# Fitting a nanobody to a Rhodothalassium cation tolerance protein

How do you grip a surface that mixes acidic side chains, small hydrophobic groups and exposed backbone? That is the problem posed by this site, where helices meet loops on the periplasmic divalent cation tolerance protein of Rhodothalassium salexigens.

Target sequence: MSANLSPDHSPDRATSADTATAAEAVTLYMTAASTDEALAIARALVAERLIACANVVDPVTSVFRWEGGVGEERETVVFMKTSRARADAAMARIVELHSYEVPCVTVLPVVAGNAGYLAWVKQETED

Starting nanobody: EVQLVESGGGVVQPGGSLRLSCVASRIILRLRKVAWYRQTPGNQRDWLATINENGVTLYADSVKGRFTVSRDNAKNTVYLQMNSLRPEDTALYYCRDANYGYWGQGTLVTVSS

Here is the predicted structure of the unmutated complex.
């Protein structure tokens, strides 16, 4: 049984603080050629406190423009959670570590989320 | 045309060492990211290590502490130094620049008693 024991869900009372907390978090989206590389990058970024966590998804099929045509490859996708303050540094570190010359790394804004989780993301990516 | 060629494989006892070489034609490897892979029969190629143009390296957990990637710019060569070799390191080894997406013939490493 999943029960919500919090009695107050009024949007008017919680809007400013919850919105500010969500605006401070982002998801980074990355692809890599292999799961081992994806894990190695993710572990380095967690250890360096550039991200709070990563979800590694394998396998995926990537379809893309390549040499004037369409290419397809098996890849691994990684979703990473970090603070907005760390996003640029995390992206730069991913590019530095990644075997691709021009890796896919994008920032997805977090527009809302579990406040405790988002606070944890900020806490784990603060120095 | 661009081609990366692997060499330096051979037969070695467990605990031994080998150094593999990756030599390129028609590109300058010091300006490129280079990665090492290995493959056993019936399996996908496994990524092992990357070295970027600034010398920053990353290693798969299975080889961290035992393998080292380095570059000699004067010889346009990237190396994989393999130490403390184990039977499970037996494989065909490849180097690759992802931008030139071709696989070479590889170099065979056999670790056996």
């Amino acid at each position: 049984m999943s029960a919500n024991l919090s009695p107050d869900h009024s949007p008017d009372r919680a809007t400013s603080a919850d919105t500010a907390t969500a605006a401070e978090a982002v998801t980074l989206y990355m692809t890599a050629a292999s799961t081992d590389e994806a894990l190695a990058i993710a572990r380095a970024l967690v250890a360096e406190r550039l991200i709070a966590c990563a979800n590694v998804v394998d396998p995926v099929t990537s379809v893309f423009r390549w040499e004037g045509g369409v290419g397809e490859e098996r890849e691994t996708v990684v979703f990473m959670k970090t603070s907005r303050a760390r996003a640029d540094a995390a992206m730069a570190r991913i590019v530095e570590l990644h075997s691709y010359e021009v890796p896919c790394v994008t920032v997805l804004p977090v527009v809302a989320g579990n406040a405790g989780y988002l606070a944890w993301v900020k806490q784990e990516t603060e120095d | 045309e661009v081609q990366l060629v692997e060499s330096g494989g051979g037969v070695v006892q467990p605990g031994g060492s080998l150094r593999l070489s990756c030599v390129a034609s028609r590109i300058i490897l010091r300006l490129r990211k280079v990665a090492w892979y290995r493959q056993t029969p019936g399996n996908q190629r496994d990524w092992l290590a990357t070295i970027n143009e600034n010398g920053v390296t990353l290693y798969a957990d299975s080889v961290k502490g035992r393998f080292t990637v380095s570059r000699d710019n004067a010889k346009n060569t990237v190396y994989l130094q393999m130490n403390s070799l184990r039977p499970e390191d037996t494989a065909l080894y490849y180097c690759r620049d992802a931008n030139y997406g071709y696989w070479g013939q590889g170099t065979l490493v056999t670790v056996s008693s």

All structures and binding effects here come from computation, not measurement. Residues are numbered sequentially along each chain, without an antibody numbering scheme. Each trial mutates the incumbent, the best design so far, and is judged against it.

## Trial 1: T50P and N52L

Per the model, binding after T50P and N52L moves sharply downward. In the incumbent's CDR2, T50 rests against target S99 and N52 hydrogen-bonds to the target's E96 backbone. Proline constrains the chain and leucine's side chain cannot hydrogen-bond, but the variant has no reliable placement and either could be responsible.

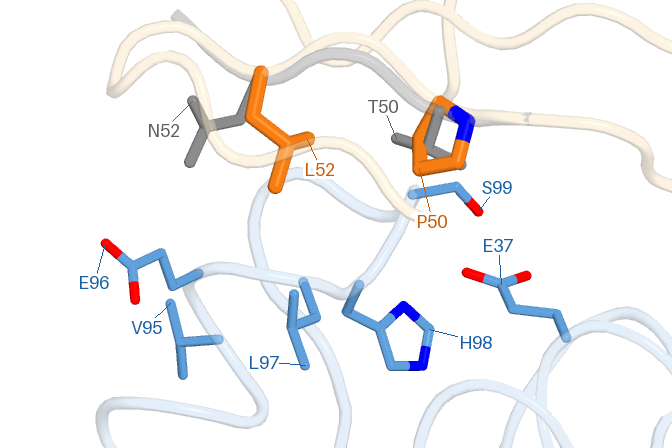
T50P and N52L overlaid on the incumbent's pose near target E96 and S99, with old side chains gray, new ones orange and target residues blue. Dashes in these pictures mark polar contacts in a single prediction; the discussion ignores those that don't recur across predictions.

## Trial 2: V56P and N99D

Under V56P and N99D, predicted affinity goes far down. V56 in CDR2 normally touches target E96, while N99 in CDR3 touches target E101. The model cannot confidently dock this variant, and the pairing hides each mutation's share.

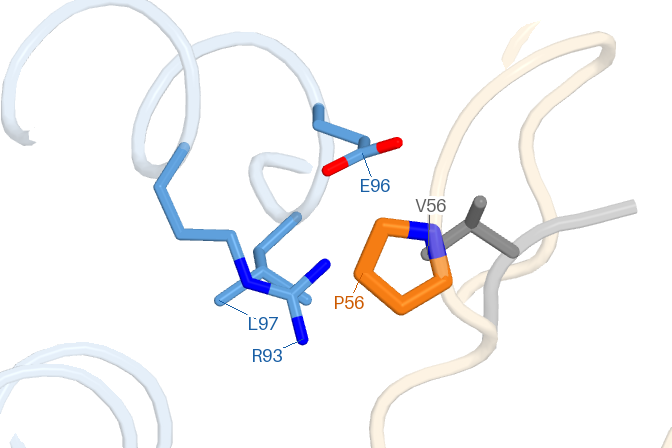
V56P overlaid on the incumbent's pose beside target R93, E96 and L97.

## Trial 3: L58K

I'd call L58K a heavy loser for predicted binding. L58, in CDR2, nestles against target A40, I41 and L97. Lysine brings a charge to that hydrophobic patch, which probably explains why no dependable pose emerges.

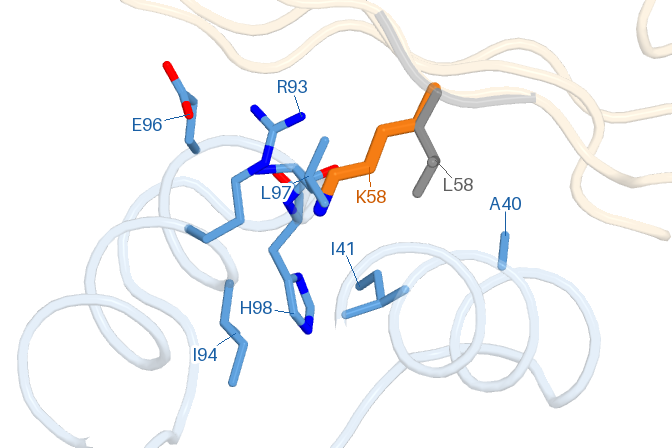
L58K overlaid on the incumbent's pose near target A40, I41 and L97.

## Trial 4: N52S

With N52S, the binder is predicted to hold the target about as firmly. The shorter serine gives up the hydrogen bond to the target's E96 backbone and only grazes that residue, suggesting the bond is dispensable. The incumbent stays.

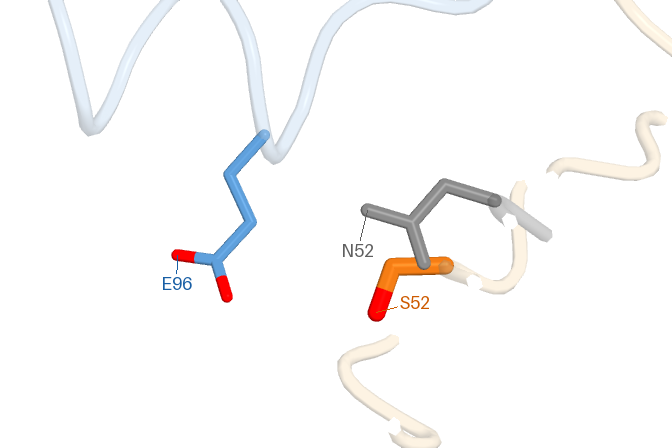
N52S beside target E96.

## Trial 5: T50I and L58M

Once T50I and L58M are in place, the modelled binder binds much more loosely. The incumbent's contacts with target S99 and the hydrophobic patch give way to an uncertain pose. Both replacements are nonpolar, so greasiness alone seems insufficient, though either could be the misfit.

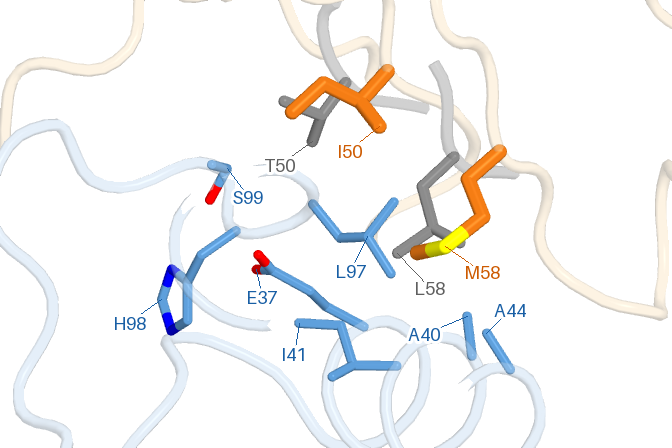
T50I and L58M near target A40, I41, L97 and S99.

## Trial 6: V56M

When V56M is introduced, predicted binding weakens. Valine touches target E96, whereas the longer methionine also reaches R93 and L97. The added contacts don't explain the loss, although pinning down a flexible side chain may carry a cost.

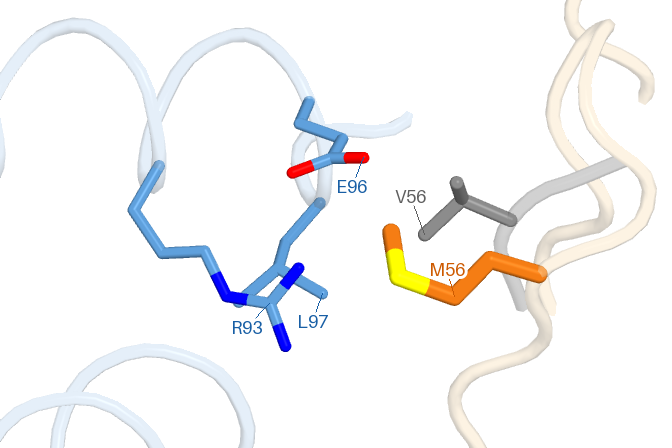
V56M with target R93, E96 and L97.

## Trial 7: L58E

Per the model, L58E sends binding steeply downward. Leucine's fit against target A40, I41 and L97 is replaced by no trustworthy pose. Both charges have now fared badly here, consistent with a patch that wants a nonpolar partner.

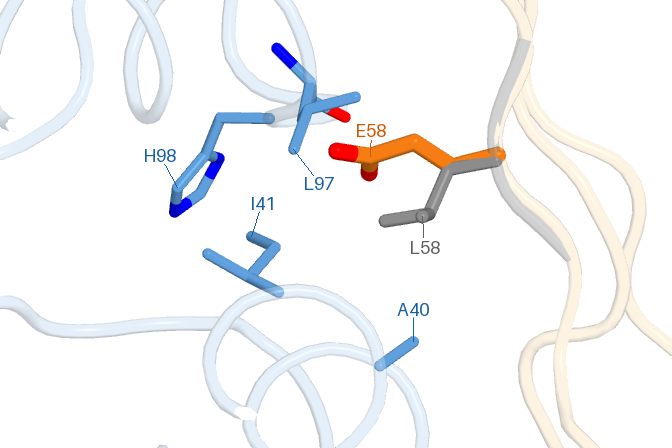
L58E overlaid on the incumbent's pose near target A40, I41 and L97.

## Trial 8: K33M and N99R

Under K33M and N99R, computed affinity goes down. K33, in CDR1, hydrogen-bonds to the backbone of target V95, H98 and Y100, which methionine's side chain cannot do. The binder shifts pose, putting M33 against target F64, W66, G69 and V70. R99 trades simple contact with target E101 for a backbone hydrogen bond, touches Y100 and forms salt bridges with E73 and E75. These contacts evidently do not compensate.

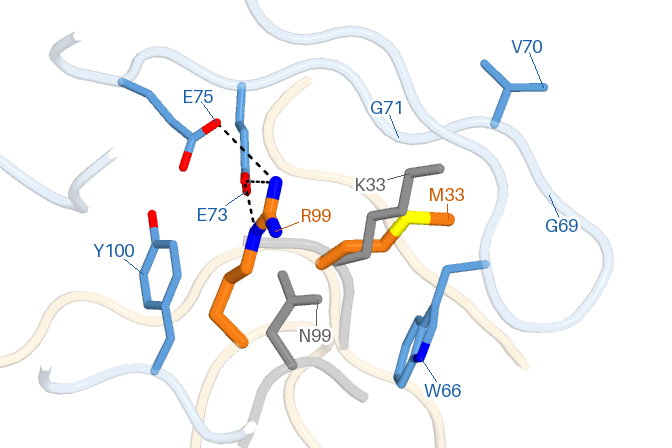
K33M and N99R, with the old binder overlaid on the new pose, near target W66, E73, E75 and Y100.

## Trial 9: T50E and N52Q

I'd expect T50E with N52Q to be a big loser for binding. Both lengthen side chains that meet the target, at S99 and the E96 backbone respectively, and the pose becomes unreliable. Crowding or the added negative charge could be responsible.

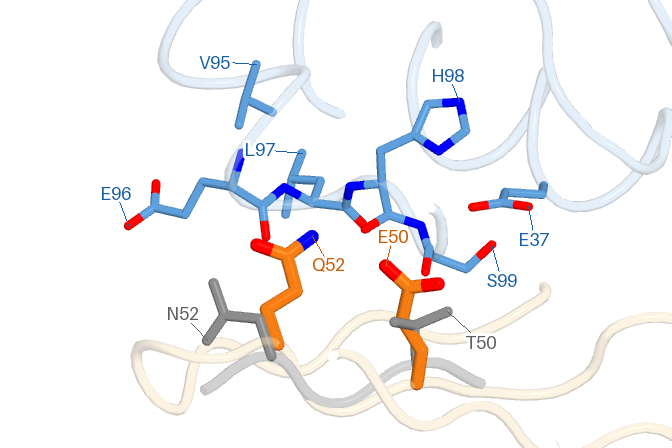
T50E and N52Q overlaid on the incumbent's pose near target E96 and S99.

## Trial 10: K33L and T50L

With K33L and T50L, the modelled binder holds the target far less firmly. Leucines replace both the amine that bonds to the target backbone and the small threonine beside target S99. No convincing pose remains, and the two effects cannot be separated.

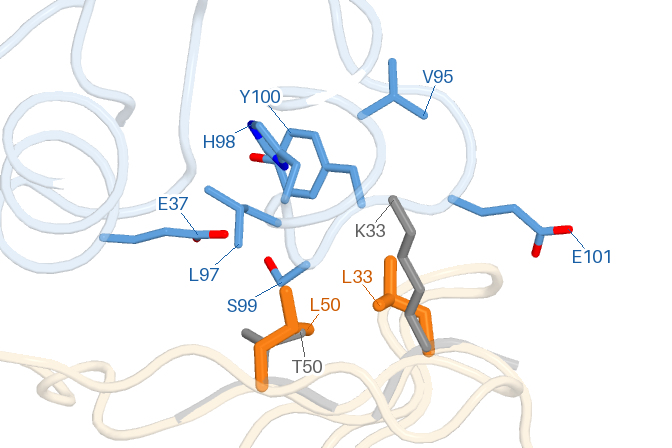
K33L and T50L overlaid on the incumbent's pose near target V95, H98, S99 and Y100.

## Trial 11: K33Q

Once it carries K33Q, the binder is expected to bind much more loosely. Glutamine can donate hydrogen bonds, yet the model finds no secure placement. Lysine's reach and positive charge probably suit the backbone carbonyls of target V95, H98 and Y100 in a way that a neutral amide does not.

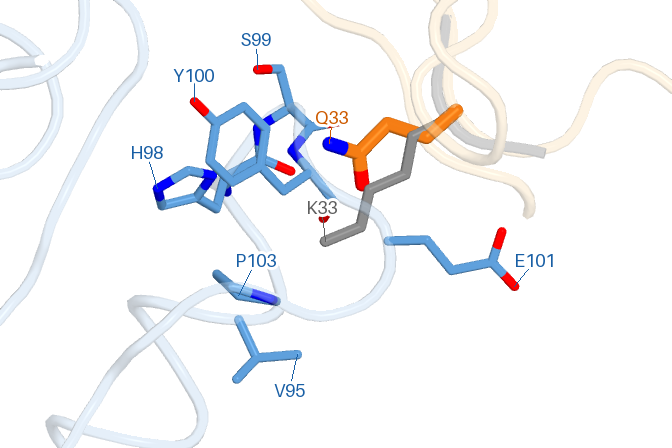
K33Q overlaid on the incumbent's pose near target V95, H98 and Y100.

## Trial 12: N99E

When N99E enters the incumbent, predicted binding improves. Asparagine touches target E101, while glutamate keeps no persistent target contact, so this residue's contacts do not explain the gain. N99E is carried forward in the new incumbent.

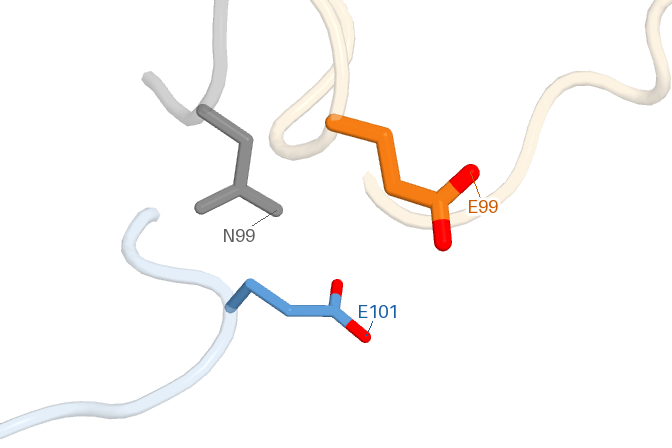
N99E near target E101.

## Trial 13: A35Y and L58Y

Per the model, binding after A35Y and L58Y drops a long way. A35, in CDR1, just brushes target S99, and L58 covers the hydrophobic patch. Two aromatic rings may be too bulky here, but with the pose uncertain, that remains a guess.

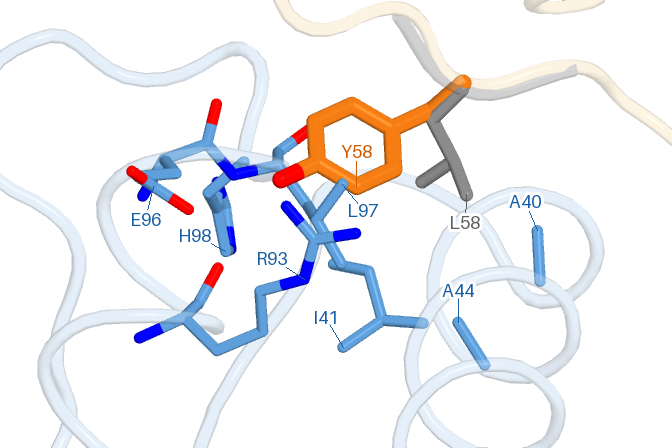
L58Y overlaid on the incumbent's pose near target A40, I41 and L97.

## Trial 14: R32N and N52R

Under R32N and N52R, predicted affinity falls steeply. R32 in CDR1 forms a salt bridge with target E101, whereas asparagine makes no lasting contact. R52 leans on target E96 without the old backbone hydrogen bond, and binder T50 loses touch with target S99. The lost bridge and the bulky R52 are both plausible causes.

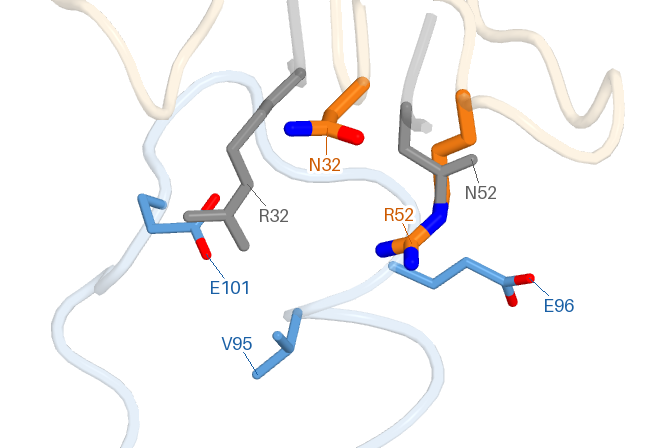
R32N and N52R near target V95, E96 and E101.

## Trial 15: K33L and A98D

I'd call K33L with A98D a loser for predicted binding. In the incumbent, K33 bonds to the target backbone and A98, in CDR3, touches target E101. The variant docks differently, with L33 against target A40 and A44 and D98 against A40. Losing the lysine may release the original pose, though an acid near E101 could also contribute.

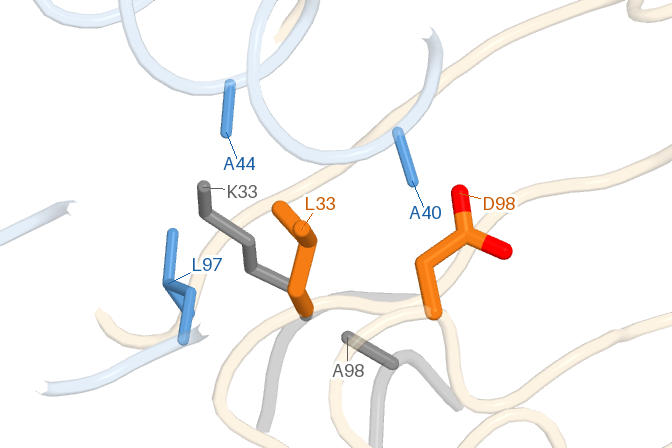
K33L and A98D, with the old binder overlaid on the new pose, near target A40, A44 and L97.

## Trial 16: R30Y and A98G

With R30Y and A98G, the binder is predicted to hold the target more firmly. Position 30, in CDR1, has no sustained target contact before or after. G98 replaces alanine's contact with a backbone-to-backbone hydrogen bond to target E101, and binder R32 and E99 now also nestle against E101. Removing the methyl may let the loop settle closer, but neither mutation is tested alone. Both join the incumbent.

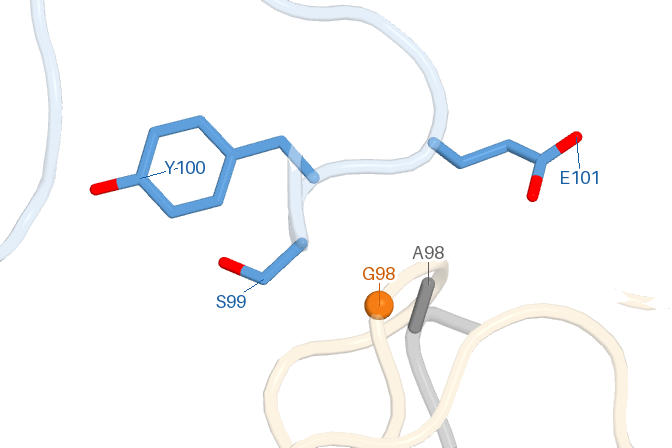
A98G beside target S99, Y100 and E101.

## Trial 17: G98S and E99R

Once G98S and E99R are introduced, the modelled binder binds about as before. S98 touches and hydrogen-bonds to target E101 in place of glycine's backbone bond. R99 touches E101 just as glutamate does, while binder R32 loses its close packing there. These changes may offset one another, and the incumbent stays.

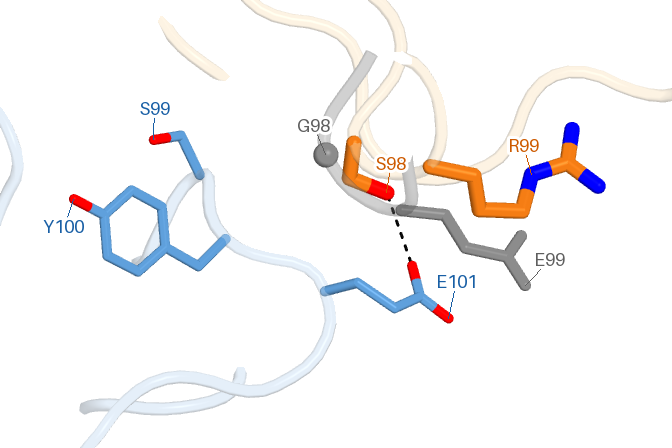
G98S and E99R beside target S99, Y100 and E101.

## The resulting design

The best design comes from trial 16 and carries R30Y, A98G and N99E. It has a confidently modelled interface and is predicted to bind far better than the start.

Final sequence: EVQLVESGGGVVQPGGSLRLSCVASRIILYLRKVAWYRQTPGNQRDWLATINENGVTLYADSVKGRFTVSRDNAKNTVYLQMNSLRPEDTALYYCRDGEYGYWGQGTLVTVSS

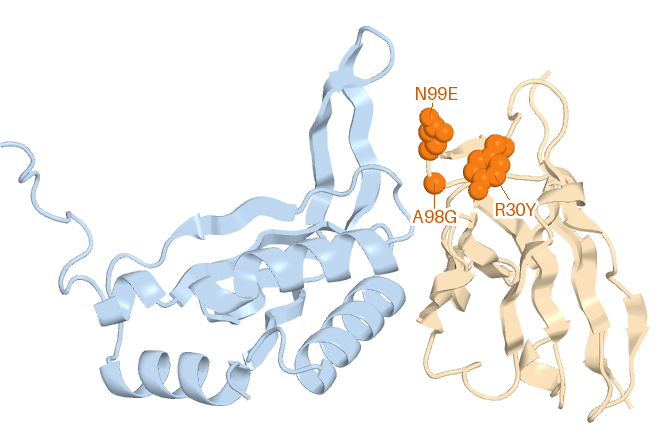
The final complex, with the target pale blue, the binder pale orange and side chains that differ from the start as orange spheres.

## What this target wants

The predictions favor two anchors on the binder: lysine at 33 for the backbone of target V95, H98 and Y100, and leucine at 58 for the A40, I41 and L97 patch. Valine is preferred to methionine at 56, while 52 accepts asparagine or serine. Threonine is the safest choice at 50, although its replacements are only tested in pairs.

Around target E101, the predictions favor keeping the binder's R32 salt bridge and a small, hydrogen-bonding residue at 98. Glutamate beats asparagine at 99, but arginine paired with S98 matches glutamate paired with G98, so no simple charge rule applies. In the framework, W47 lies against target D36, E37 and A40, and D61 pairs with target R43; neither is tested by mutation.

Above all, the predictions argue against removing K33 or putting a charge at 58, and they give no support to prolines or larger side chains at the CDR2 contacts.